# Nanobody substitutions at the surface of ribosomal protein bL17

The starting design was a 125-residue nanobody set against a largely helical face of large ribosomal subunit protein bL17 from the Patescibacteria group. All structures and outcomes here came from a prediction model rather than from measurement, and real binding may differ.

Target sequence: MRHRKKKIVLDRKKAPRVALLKNLACQLILYEKIKTTAGKARVLRPLVEKLISRGKIGTLASRRLVASRLPIKSAVKKVFEVLGPRYKERPGGYLRIIKLNPRQGDGAKMALIEFV

Starting nanobody: EVQLVESGGGLVQPGGSLRLSCAASGVTFDDFISGWFRQAPGKGREFVATHLDVLGISRTNYADSVKGRFTISRDNAGNSVYLQMNSLRAEDTAVYYCLFLFLDPNRPGNVKFYWGQGTQVTVSS

Predicted structure:
């Protein structure tokens, strides 16, 4: 009855969108460069930059926080063992966004997001 | 199975040079990140350099403290990484660790991390 409608509509639509961003964050962290829409890149940059800043700290609390945001364990590991140390002396701005030509078909504004 | 062999460390005078090597065996992935980190006495592990070879892209990154003095490179066969260290200074004294991070392009998220056991570099008069 009530919970069947709520479960089908709200959880499924919200969960796929949240999972997409979390998966994109993992891909960006693991491969250090991804192509996506400009809108997604703008949302992704501050999210991932906050995670890298946590990776510079390296406490148990910071590791638990990053692990709660990233569904892939190897991405969490890379944040603390590679990326945090790499950017330790950089105060911020670990990612850049480069405009690409609009996607053919729907004209979506595309961007490349990558670590500096 | 997977073996990392580090070499090239030692004692050198300030202004001198060393070349570190790290070879990975027992791994068949084509996409990888390799690099060098270091740990001085009483300090945490510090980034030195990485060489990224992922999805047809090659890129190097250096810590600001080593830019212009250190050069990371790899052989064309793929599984060895080198760190040429020139104009060495006392603050470069540390244990240097190589890193290999192998990525499977057919299974995103299947990542294998391998750290070397470390090689000592000492820069002293």
């Amino acid at each position: 009855m009530r919970h069947r409608k709520k479960k089908i509509v709200l959880d499924r639509k919200k969960a796929p969108r949240v999972a997409l961003l979390k998966n994109l964050a993992c891909q960006l962290i693991l491969y250090e460069k991804i192509k996506t829409t400009a809108g997604k890149a703008r949302v992704l940059r501050p999210l991932v930059e906050k995670l890298i800043s946590r990776g510079k700290i390296g406490t148990l609390a910071s590791r638990r926080l990053v692990a709660s945001r990233l569904p892939i364990k190897s991405a969490v590991k890379k944040v603390f063992e590679v990326l945090g140390p790499r950017y330790k002396e950089r105060p911020g701005g670990y990612l850049r966004i480069i405009k690409l030509n609009p996607r053919q078909g729907d004209g979506a504004k595309m961007a490349l997001i990558e670590f500096v | 199975e997977v073996q990392l062999v580090e070499s090239g460390g030692g004692l050198v005078q300030p202004g001198g040079s060393l070349r570190l090597s790290c070879a990975a065996s027992g791994v068949t992935f084509d996409d990888f990140i390799s690099g060098w980190f270091r740990q001085a006495p009483g300090k945490g592990r510090e980034f030195v350099a990485t060489h990224l070879d992922v999805l047809g892209i090659s890129r190097t990154n250096y810590a600001d403290s080593v830019k212009g003095r250190f050069t990371i490179s790899r052989d064309n066969a793929g599984n060895s990484v080198y760190l040429q260290m020139n104009s060495l200074r006392a603050e470069d004294t540390a244990v240097y660790y190589c890193l290999f991070l192998f990525l499977d392009p057919n299974r995103p998220g299947n990542v294998k991390f391998y750290w070397g056991q470390g090689t000592q570099v000492t820069v002293s008069s």

Residues are numbered sequentially along each chain, not by an antibody scheme. In CDR3, Leu101 lay against target Lys78, Leu103 against Tyr31, Val111 against Leu30, and Phe113 against Ser74, Lys77 and Lys78, while the Gly109 backbone hydrogen-bonded to Ser74. CDR2 residues Leu52, Val54 and Ile57 covered target Glu32, Tyr31 and Lys33, respectively. Also in CDR2, Arg59 formed a salt bridge with target Glu114 and a hydrogen bond to the Phe115 backbone, close to the like-charged Arg96.

The framework took part as well. Its Phe37 and Phe47 rested on the helix bearing target Val82, Pro85 and Arg86, its Asn61 reached Arg86 and the Val116 backbone, and its Trp115 hydrogen-bonded to Glu81.

Each trial was made on, and compared with, the running best. Substitutions always refer to the nanobody.

## Trial 1. I57F/D104N

The modelled interface improved with I57F/D104N, which became the running best. In CDR2, Phe57 lay against target Lys33 as isoleucine had, and a flat ring may cover the aliphatic stem of lysine better. In CDR3, Asn104 only grazed target Tyr31, like the aspartate before it, but removed a negative charge. The contacts did not show which substitution mattered.

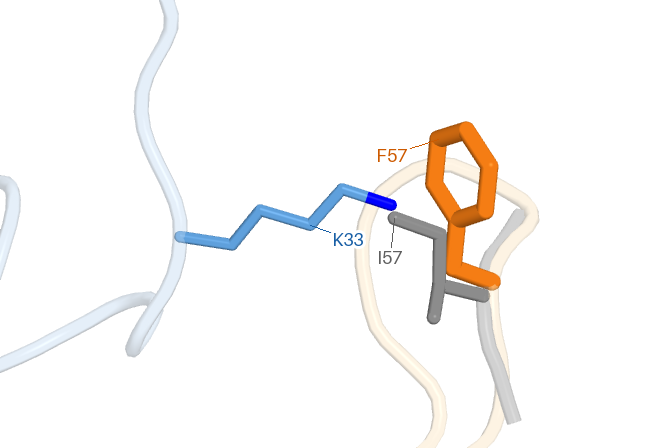
I57F beside target Lys33, with the old side chain in gray, the new one in orange and target residues in blue. Throughout, dashed lines are the polar contacts of just the one model drawn; the discussion ignores those that don't recur across predictions.

## Trial 2. L55M/P105L

L55M/P105L was predicted to be harmless but no real help, and was not kept. Leu55 in CDR2 had rested on target Tyr31, whereas the more flexible methionine found no steady partner. In CDR3, Leu105 settled against that same ring, which proline had only brushed. The Gly109 hydrogen bond to target Ser74 also disappeared, so gains and losses may have cancelled.

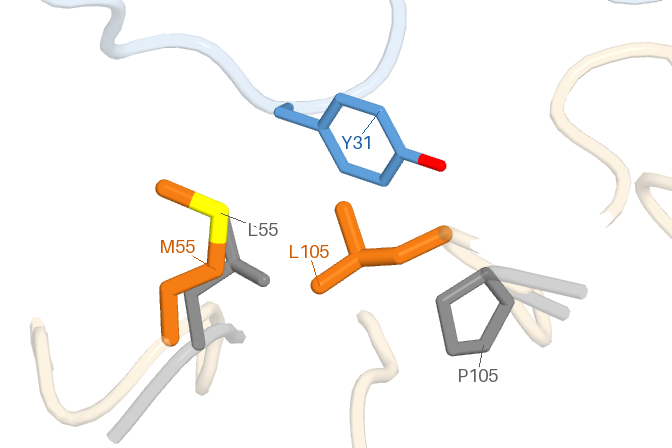
P105L and L55M with target Tyr31.

## Trial 3. L101D/V111Q

With L101D/V111Q in CDR3, predicted affinity decreased. Asp101 replaced leucine's nonpolar contact with target Lys78 by a salt bridge. Gln111 stayed against target Leu30 and hydrogen-bonded to Ser74 through its backbone. Elsewhere, new contacts formed with target Glu81, Val82 and Arg86, while Phe47 left Pro85, Val54 left Tyr31 and Gly109 lost its hydrogen bond. The salt bridge may not have repaid the cost of moving polar groups into a nonpolar patch. The pair was discarded.

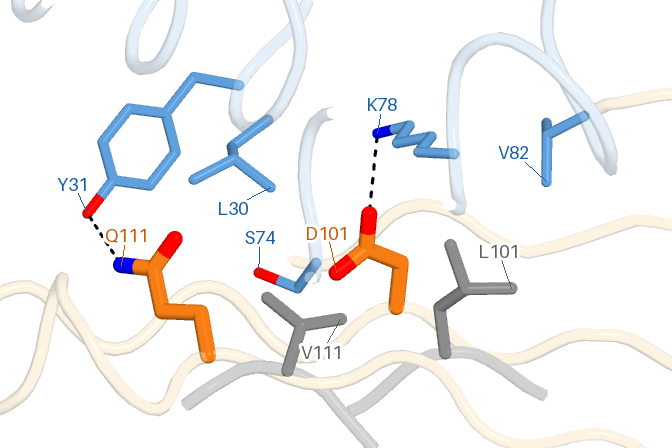
V111Q and L101D among target Leu30, Tyr31, Ser74, Lys78 and Val82.

## Trial 4. I33P/V54I/L103T

I33P/V54I/L103T underperformed badly in silico and was dropped. The model could not place this variant with confidence, leaving only the earlier contacts to reason from. Val54 and Leu103 had both leaned on target Tyr31, and Ile33 in CDR1 had lightly touched target Leu30, Glu32 and Lys78. Proline could have distorted the backbone, or the larger isoleucine and shorter threonine could have fitted the tyrosine poorly.

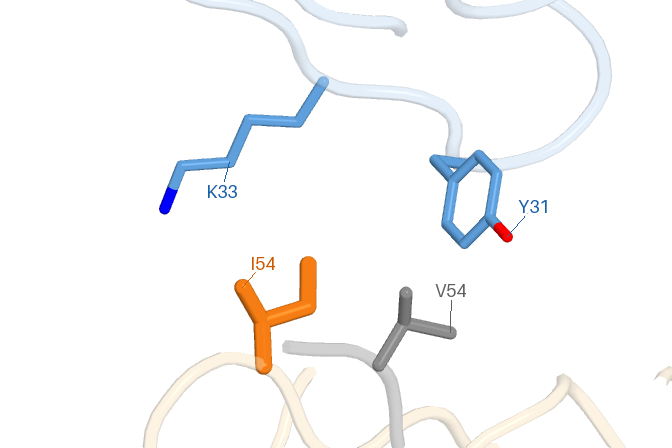
V54I, overlaid on the earlier design's pose, with target Tyr31 and Lys33.

## Trial 5. L101W/G109F/V111Y

Computed binding went down with L101W/G109F/V111Y, so the running best stood. Trp101 added target Leu30 to the existing Lys78 contact, Phe109 traded glycine's hydrogen bond for contact with Leu30 and Ile72, and Tyr111 kept valine's partners, Leu30 and Ser74. Framework Trp115, however, lost its hydrogen bond to target Glu81. Aromatic rings converging on one leucine may have crowded the site.

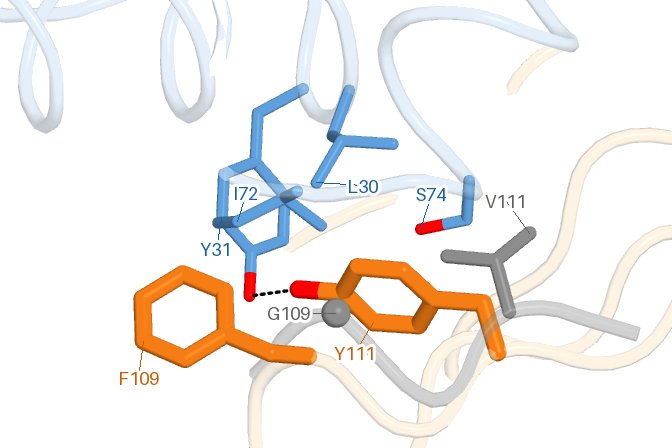
V111Y and G109F near target Leu30, Tyr31, Ile72 and Ser74.

## Trial 6. L55K/L103W/F113E

L55K/L103W/F113E was predicted to be very harmful and was rejected. No reliable binding mode emerged. Leucines that had flanked target Tyr31 gave way to a charged residue and a bulky one. Glu113 might seem suited to target Lys77 and Lys78, but it removed the ring that had covered them and could have been repelled by nearby Glu81.

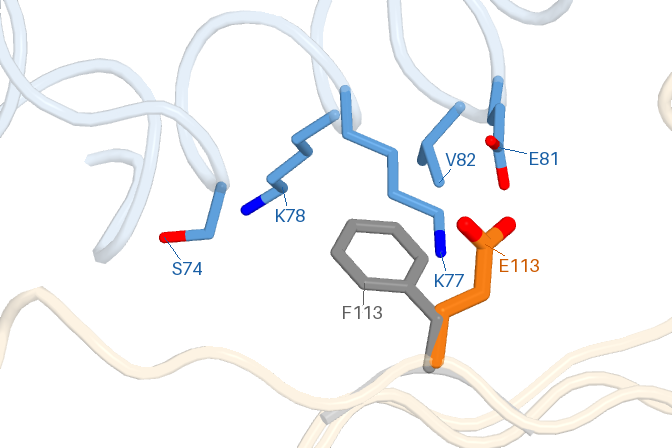
F113E, overlaid on the earlier design's pose, with target Ser74, Lys77, Lys78, Glu81 and Val82.

## Trial 7. F57Y/L101R/G109V

The modelled interface deteriorated sharply with F57Y/L101R/G109V, and none of these was retained. The variant's position on the target was uncertain. Arginine brought a positive charge to where Leu101 had met target Lys78, a plausible source of repulsion. Tyrosine added a hydroxyl to the ring beside target Lys33, and valine restricted a backbone that had hydrogen-bonded to Ser74.

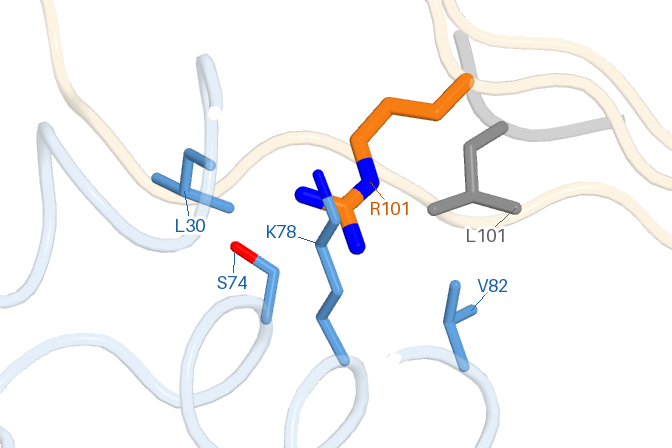
L101R with target Leu30, Ser74, Lys78 and Val82.

## Trial 8. L55I/L99G/V111D

Predicted affinity decreased steeply for L55I/L99G/V111D, which was set aside. No dependable complex was obtained. Aspartate put a charge where Val111 had sat against target Leu30 and Ser74, which is probably costly beside a leucine. Leu99 had only skimmed target Val82, but glycine there may have loosened the base of CDR3. Isoleucine reshaped the side chain that had met target Tyr31.

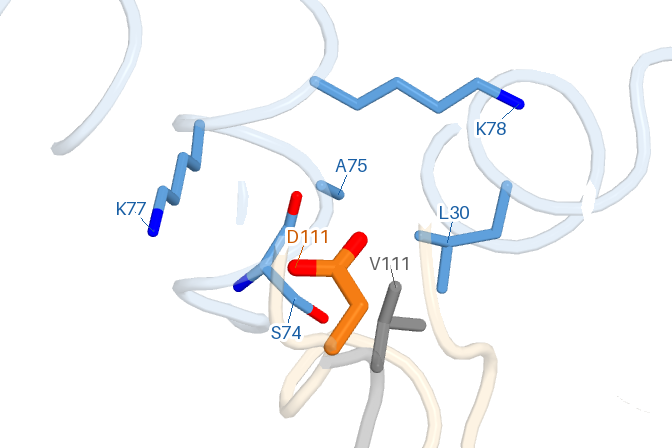
V111D, overlaid on the earlier design's pose, with target Leu30, Ser74, Lys77 and Lys78.

## Trial 9. L103R/G109L/F113H

L103R/G109L/F113H outperformed the running best in silico and replaced it. His113 kept a ring against target Lys77 and Lys78 while adding hydrogen bonds to Glu81 and the Ser74 backbone, which phenylalanine's side chain cannot make. Leu109 gave up glycine's hydrogen bond but reached target Gln27 and Ile72. Arg103 remained against target Tyr31, as its long side chain allows.

Elsewhere, Phe32 in CDR1 and the Pro108 backbone engaged target Tyr31, and Trp115 came to rest on Glu81. The broader contact offered a plausible explanation, though no single substitution could be credited.

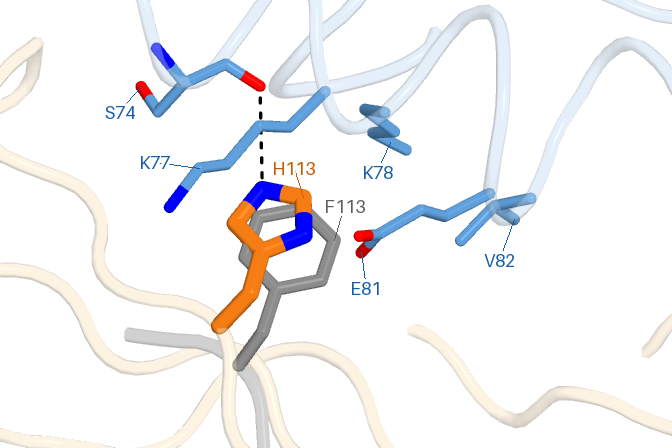
F113H among target Ser74, Lys77, Lys78, Glu81 and Val82.

## Trial 10. F32Y/F57Y/V111E

Computed binding went down markedly with F32Y/F57Y/V111E, which was not adopted. Tyr32 lost phenylalanine's contact with target Tyr31, while Tyr57 still lay on Lys33. Glu111 only grazed target Leu30 and Ser74, where valine had been seated. This again suggested that a carboxylate suited the patch poorly, although either tyrosine could have contributed.

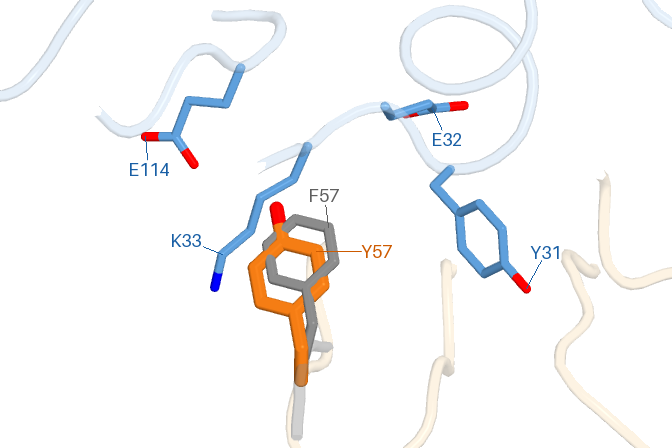
F57Y with target Tyr31, Glu32, Lys33 and Glu114.

## Trial 11. F32Q/R59E/L109I

F32Q/R59E/L109I proved strongly harmful in the prediction and went no further. The model settled on no trustworthy arrangement. Arg59 had paired with target Glu114 and bonded to the Phe115 backbone, so reversing its charge probably created a repulsion, whatever it gained near Arg96. Glutamine removed the ring facing target Tyr31, and isoleucine shifted the branch point of the side chain that had met Gln27 and Ile72.

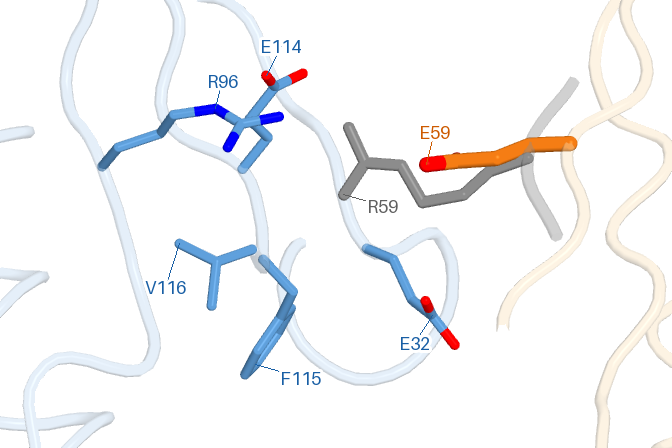
R59E, overlaid on the earlier design's pose, with target Glu32, Arg96, Glu114, Phe115 and Val116.

## Trial 12. F32W/H113E

With F32W/H113E, the modelled interface deteriorated severely, and the running best was unchanged. The variant could not be docked convincingly. Unlike histidine, ionized glutamate cannot donate hydrogen bonds to target Glu81 or the Ser74 backbone, and it offers no ring to the lysines. The larger Trp32 may also have fitted poorly beside target Tyr31.

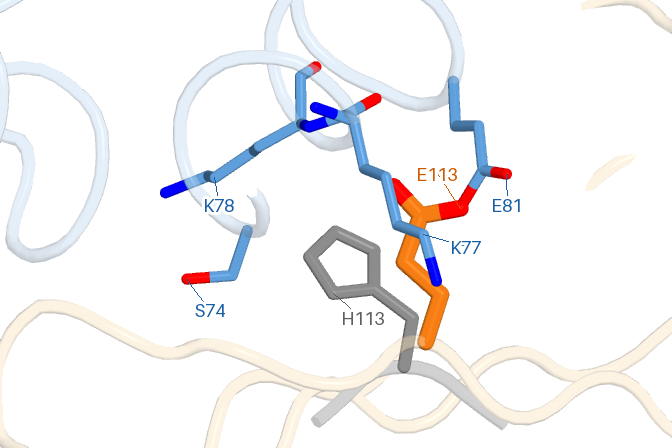
H113E, overlaid on the earlier design's pose, with target Ser74, Lys77, Lys78 and Glu81.

## Trial 13. F32N/L109E

A large decrease in predicted affinity followed F32N/L109E, and the pair was abandoned. Its placement was unresolved. Both substitutions replaced hydrophobic side chains with polar ones, at position 32 against target Tyr31 and at position 109 against Gln27 and Ile72. Loss of nonpolar contact was a likely cause.

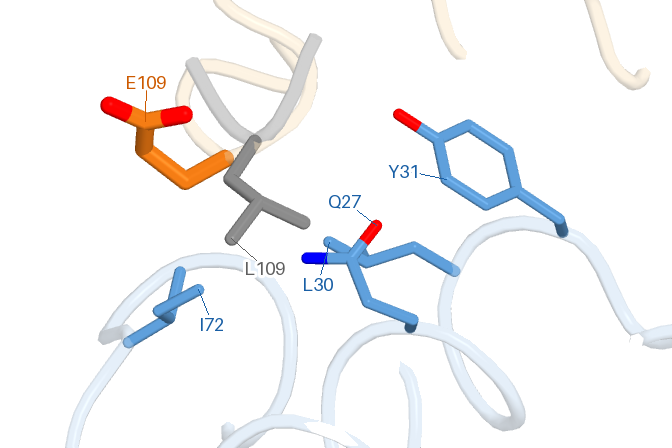
L109E with target Gln27, Leu30, Tyr31 and Ile72.

## Trial 14. F32Y/L101I/P108D

F32Y/L101I/P108D underperformed in silico and was not carried forward. Tyr32 moved from target Tyr31 to Leu30, hydrogen-bonding to its backbone and to Lys78. Ile101 lost leucine's hold on target Lys78 and merely brushed Val82. Asp108 lost both the packing and the backbone hydrogen bond that proline had made with target Tyr31, and His113 released the Ser74 backbone. New contacts from Leu55 and Leu109 to Tyr31 apparently did not compensate.

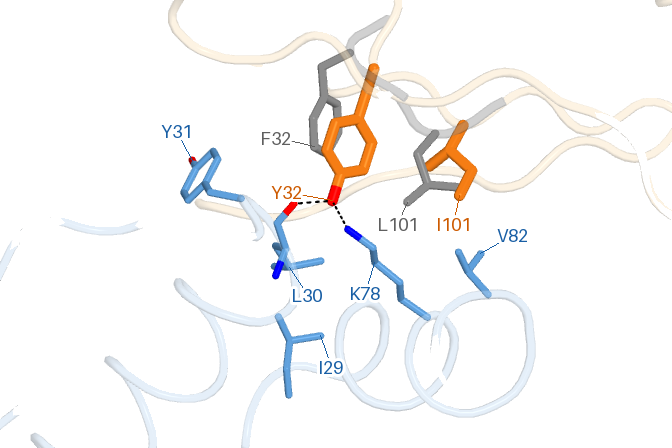
F32Y and L101I among target Ile29, Leu30, Tyr31, Lys78 and Val82.

## Trial 15. R59I/L99N/L109V

Computed binding went far down for R59I/L99N/L109V, and it was discarded. The prediction gave no credible orientation. Isoleucine could reproduce neither the salt bridge of Arg59 to target Glu114 nor its side-chain hydrogen bonding, suggesting that more than bulk was needed there. Valine shortened the reach toward target Gln27 and Ile72, and asparagine made position 99 polar near Val82.

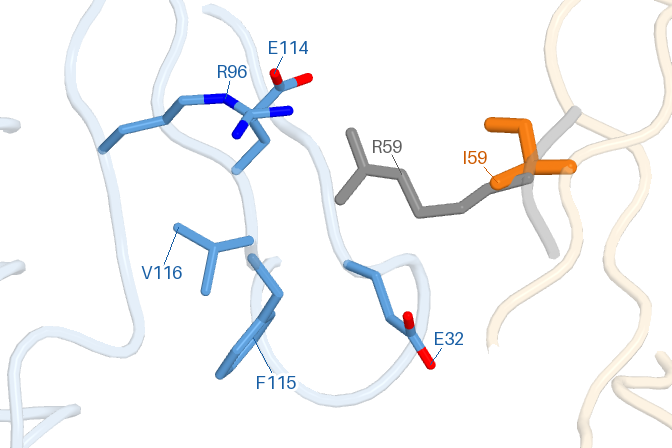
R59I, overlaid on the earlier design's pose, with target Glu32, Arg96, Glu114, Phe115 and Val116.

## Trial 16. R59D/L99P/R103L

R59D/L99P/R103L was also predicted to be highly harmful and was not kept. No well-defined complex resulted. Aspartate placed a short acidic group where arginine had met target Glu114, and proline may have disrupted the strand entering CDR3. Leu103 had sat on target Tyr31 in earlier designs, making that reversion a less likely cause.

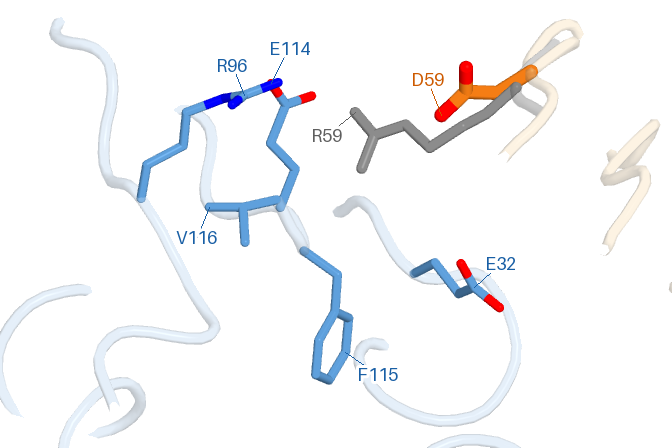
R59D, overlaid on the earlier design's pose, with target Glu32, Arg96, Glu114, Phe115 and Val116.

## Trial 17. F32D/F57Y/L101I

The modelled interface deteriorated greatly under F32D/F57Y/L101I, leaving the running best in place. The binding geometry was again indeterminate. Aspartate removed the aromatic partner of target Tyr31, and Ile101 had already failed to hold Lys78 in trial 14. Tyr57, beside target Lys33, had appeared only in variants with large predicted losses, but never alone.

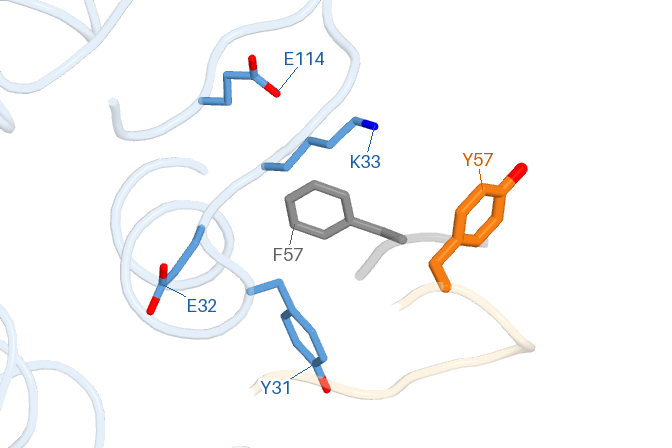
F57Y, overlaid on the earlier design's pose, with target Tyr31, Glu32, Lys33 and Glu114.

## Trial 18. D30R/I33S/N106R

Predicted affinity increased with D30R/I33S/N106R, which became the running best. Positions 30 in CDR1 and 106 in CDR3 had no stable contact with the target before or after. Ser33 gave up isoleucine's faint contacts with target Leu30, Glu32 and Lys78, while Leu52 gained one with Tyr31. The smaller serine may have let neighbors settle, but the contacts did not clearly explain the gain.

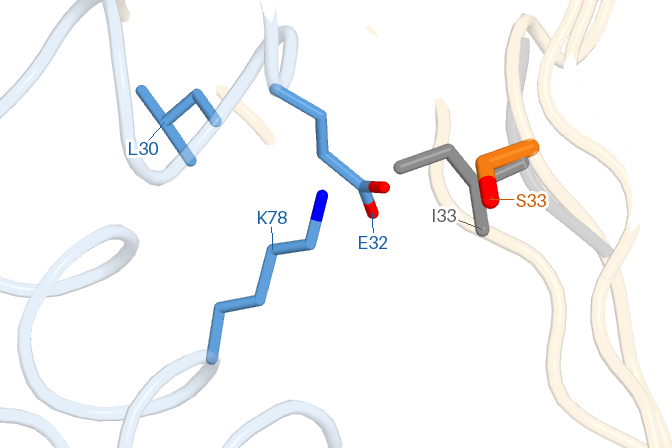
I33S with target Leu30, Glu32 and Lys78.

## The final design

The trial 18 design was the best overall. It carried D30R/I33S/I57F/L103R/D104N/N106R/G109L/F113H, had a confidently modelled interface and far outperformed the starting design in silico.

Final nanobody: EVQLVESGGGLVQPGGSLRLSCAASGVTFRDFSSGWFRQAPGKGREFVATHLDVLGFSRTNYADSVKGRFTISRDNAGNSVYLQMNSLRAEDTAVYYCLFLFRNPRRPLNVKHYWGQGTQVTVSS

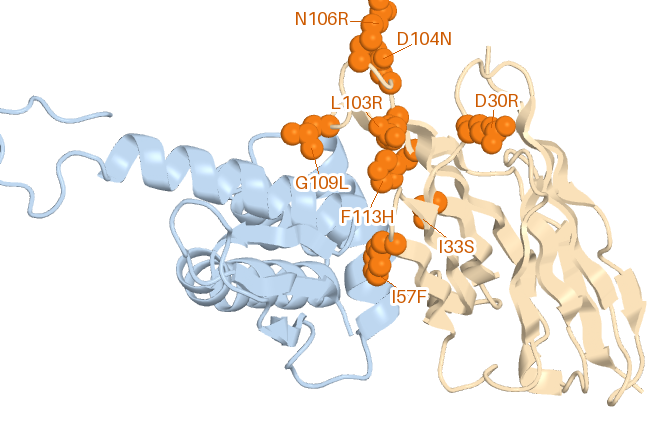
The whole final complex, with the target in pale blue, the nanobody in pale orange and side chains that differ from the start as orange spheres.

## What the predictions favor

Because substitutions were always combined, preferences at single positions are inferences. The predictions favored surrounding target Tyr31 with nanobody Phe32, Leu52, Val54, Arg103 and the Pro108 backbone. They favored medium-sized aliphatic residues nearby: Leu101 on target Lys78, Val111 on Leu30 and Ser74, and Leu109 on Gln27 and Ile72. At position 113, the preferred residue was histidine, a ring able both to cover target Lys77 and Lys78 and to hydrogen-bond with Glu81 and the Ser74 backbone.

In CDR2, the predictions favored Phe57 over target Glu32 and Lys33, and a long, positive hydrogen-bond donor at position 59. In the final model, Arg59 paired with target Glu32 rather than Glu114 and bonded to the Phe115 and Val116 backbones, despite nearby Arg86 and Arg96. Thr50 hydrogen-bonded to target Arg86, and framework Phe37, Phe47, Asn61 and Trp115 covered the stretch from Glu81 to Arg86.

The predictions disfavored variants with acidic residues at nanobody positions 59, 101, 109, 111 or 113, even though the target is rich in lysine and arginine. They also disfavored those that crowded aromatic rings around target Leu30, put tyrosine at position 57 or a β-branched residue at 109, or replaced Phe32, Arg59, Leu99, Leu101 or Val111 with any of the residues tried.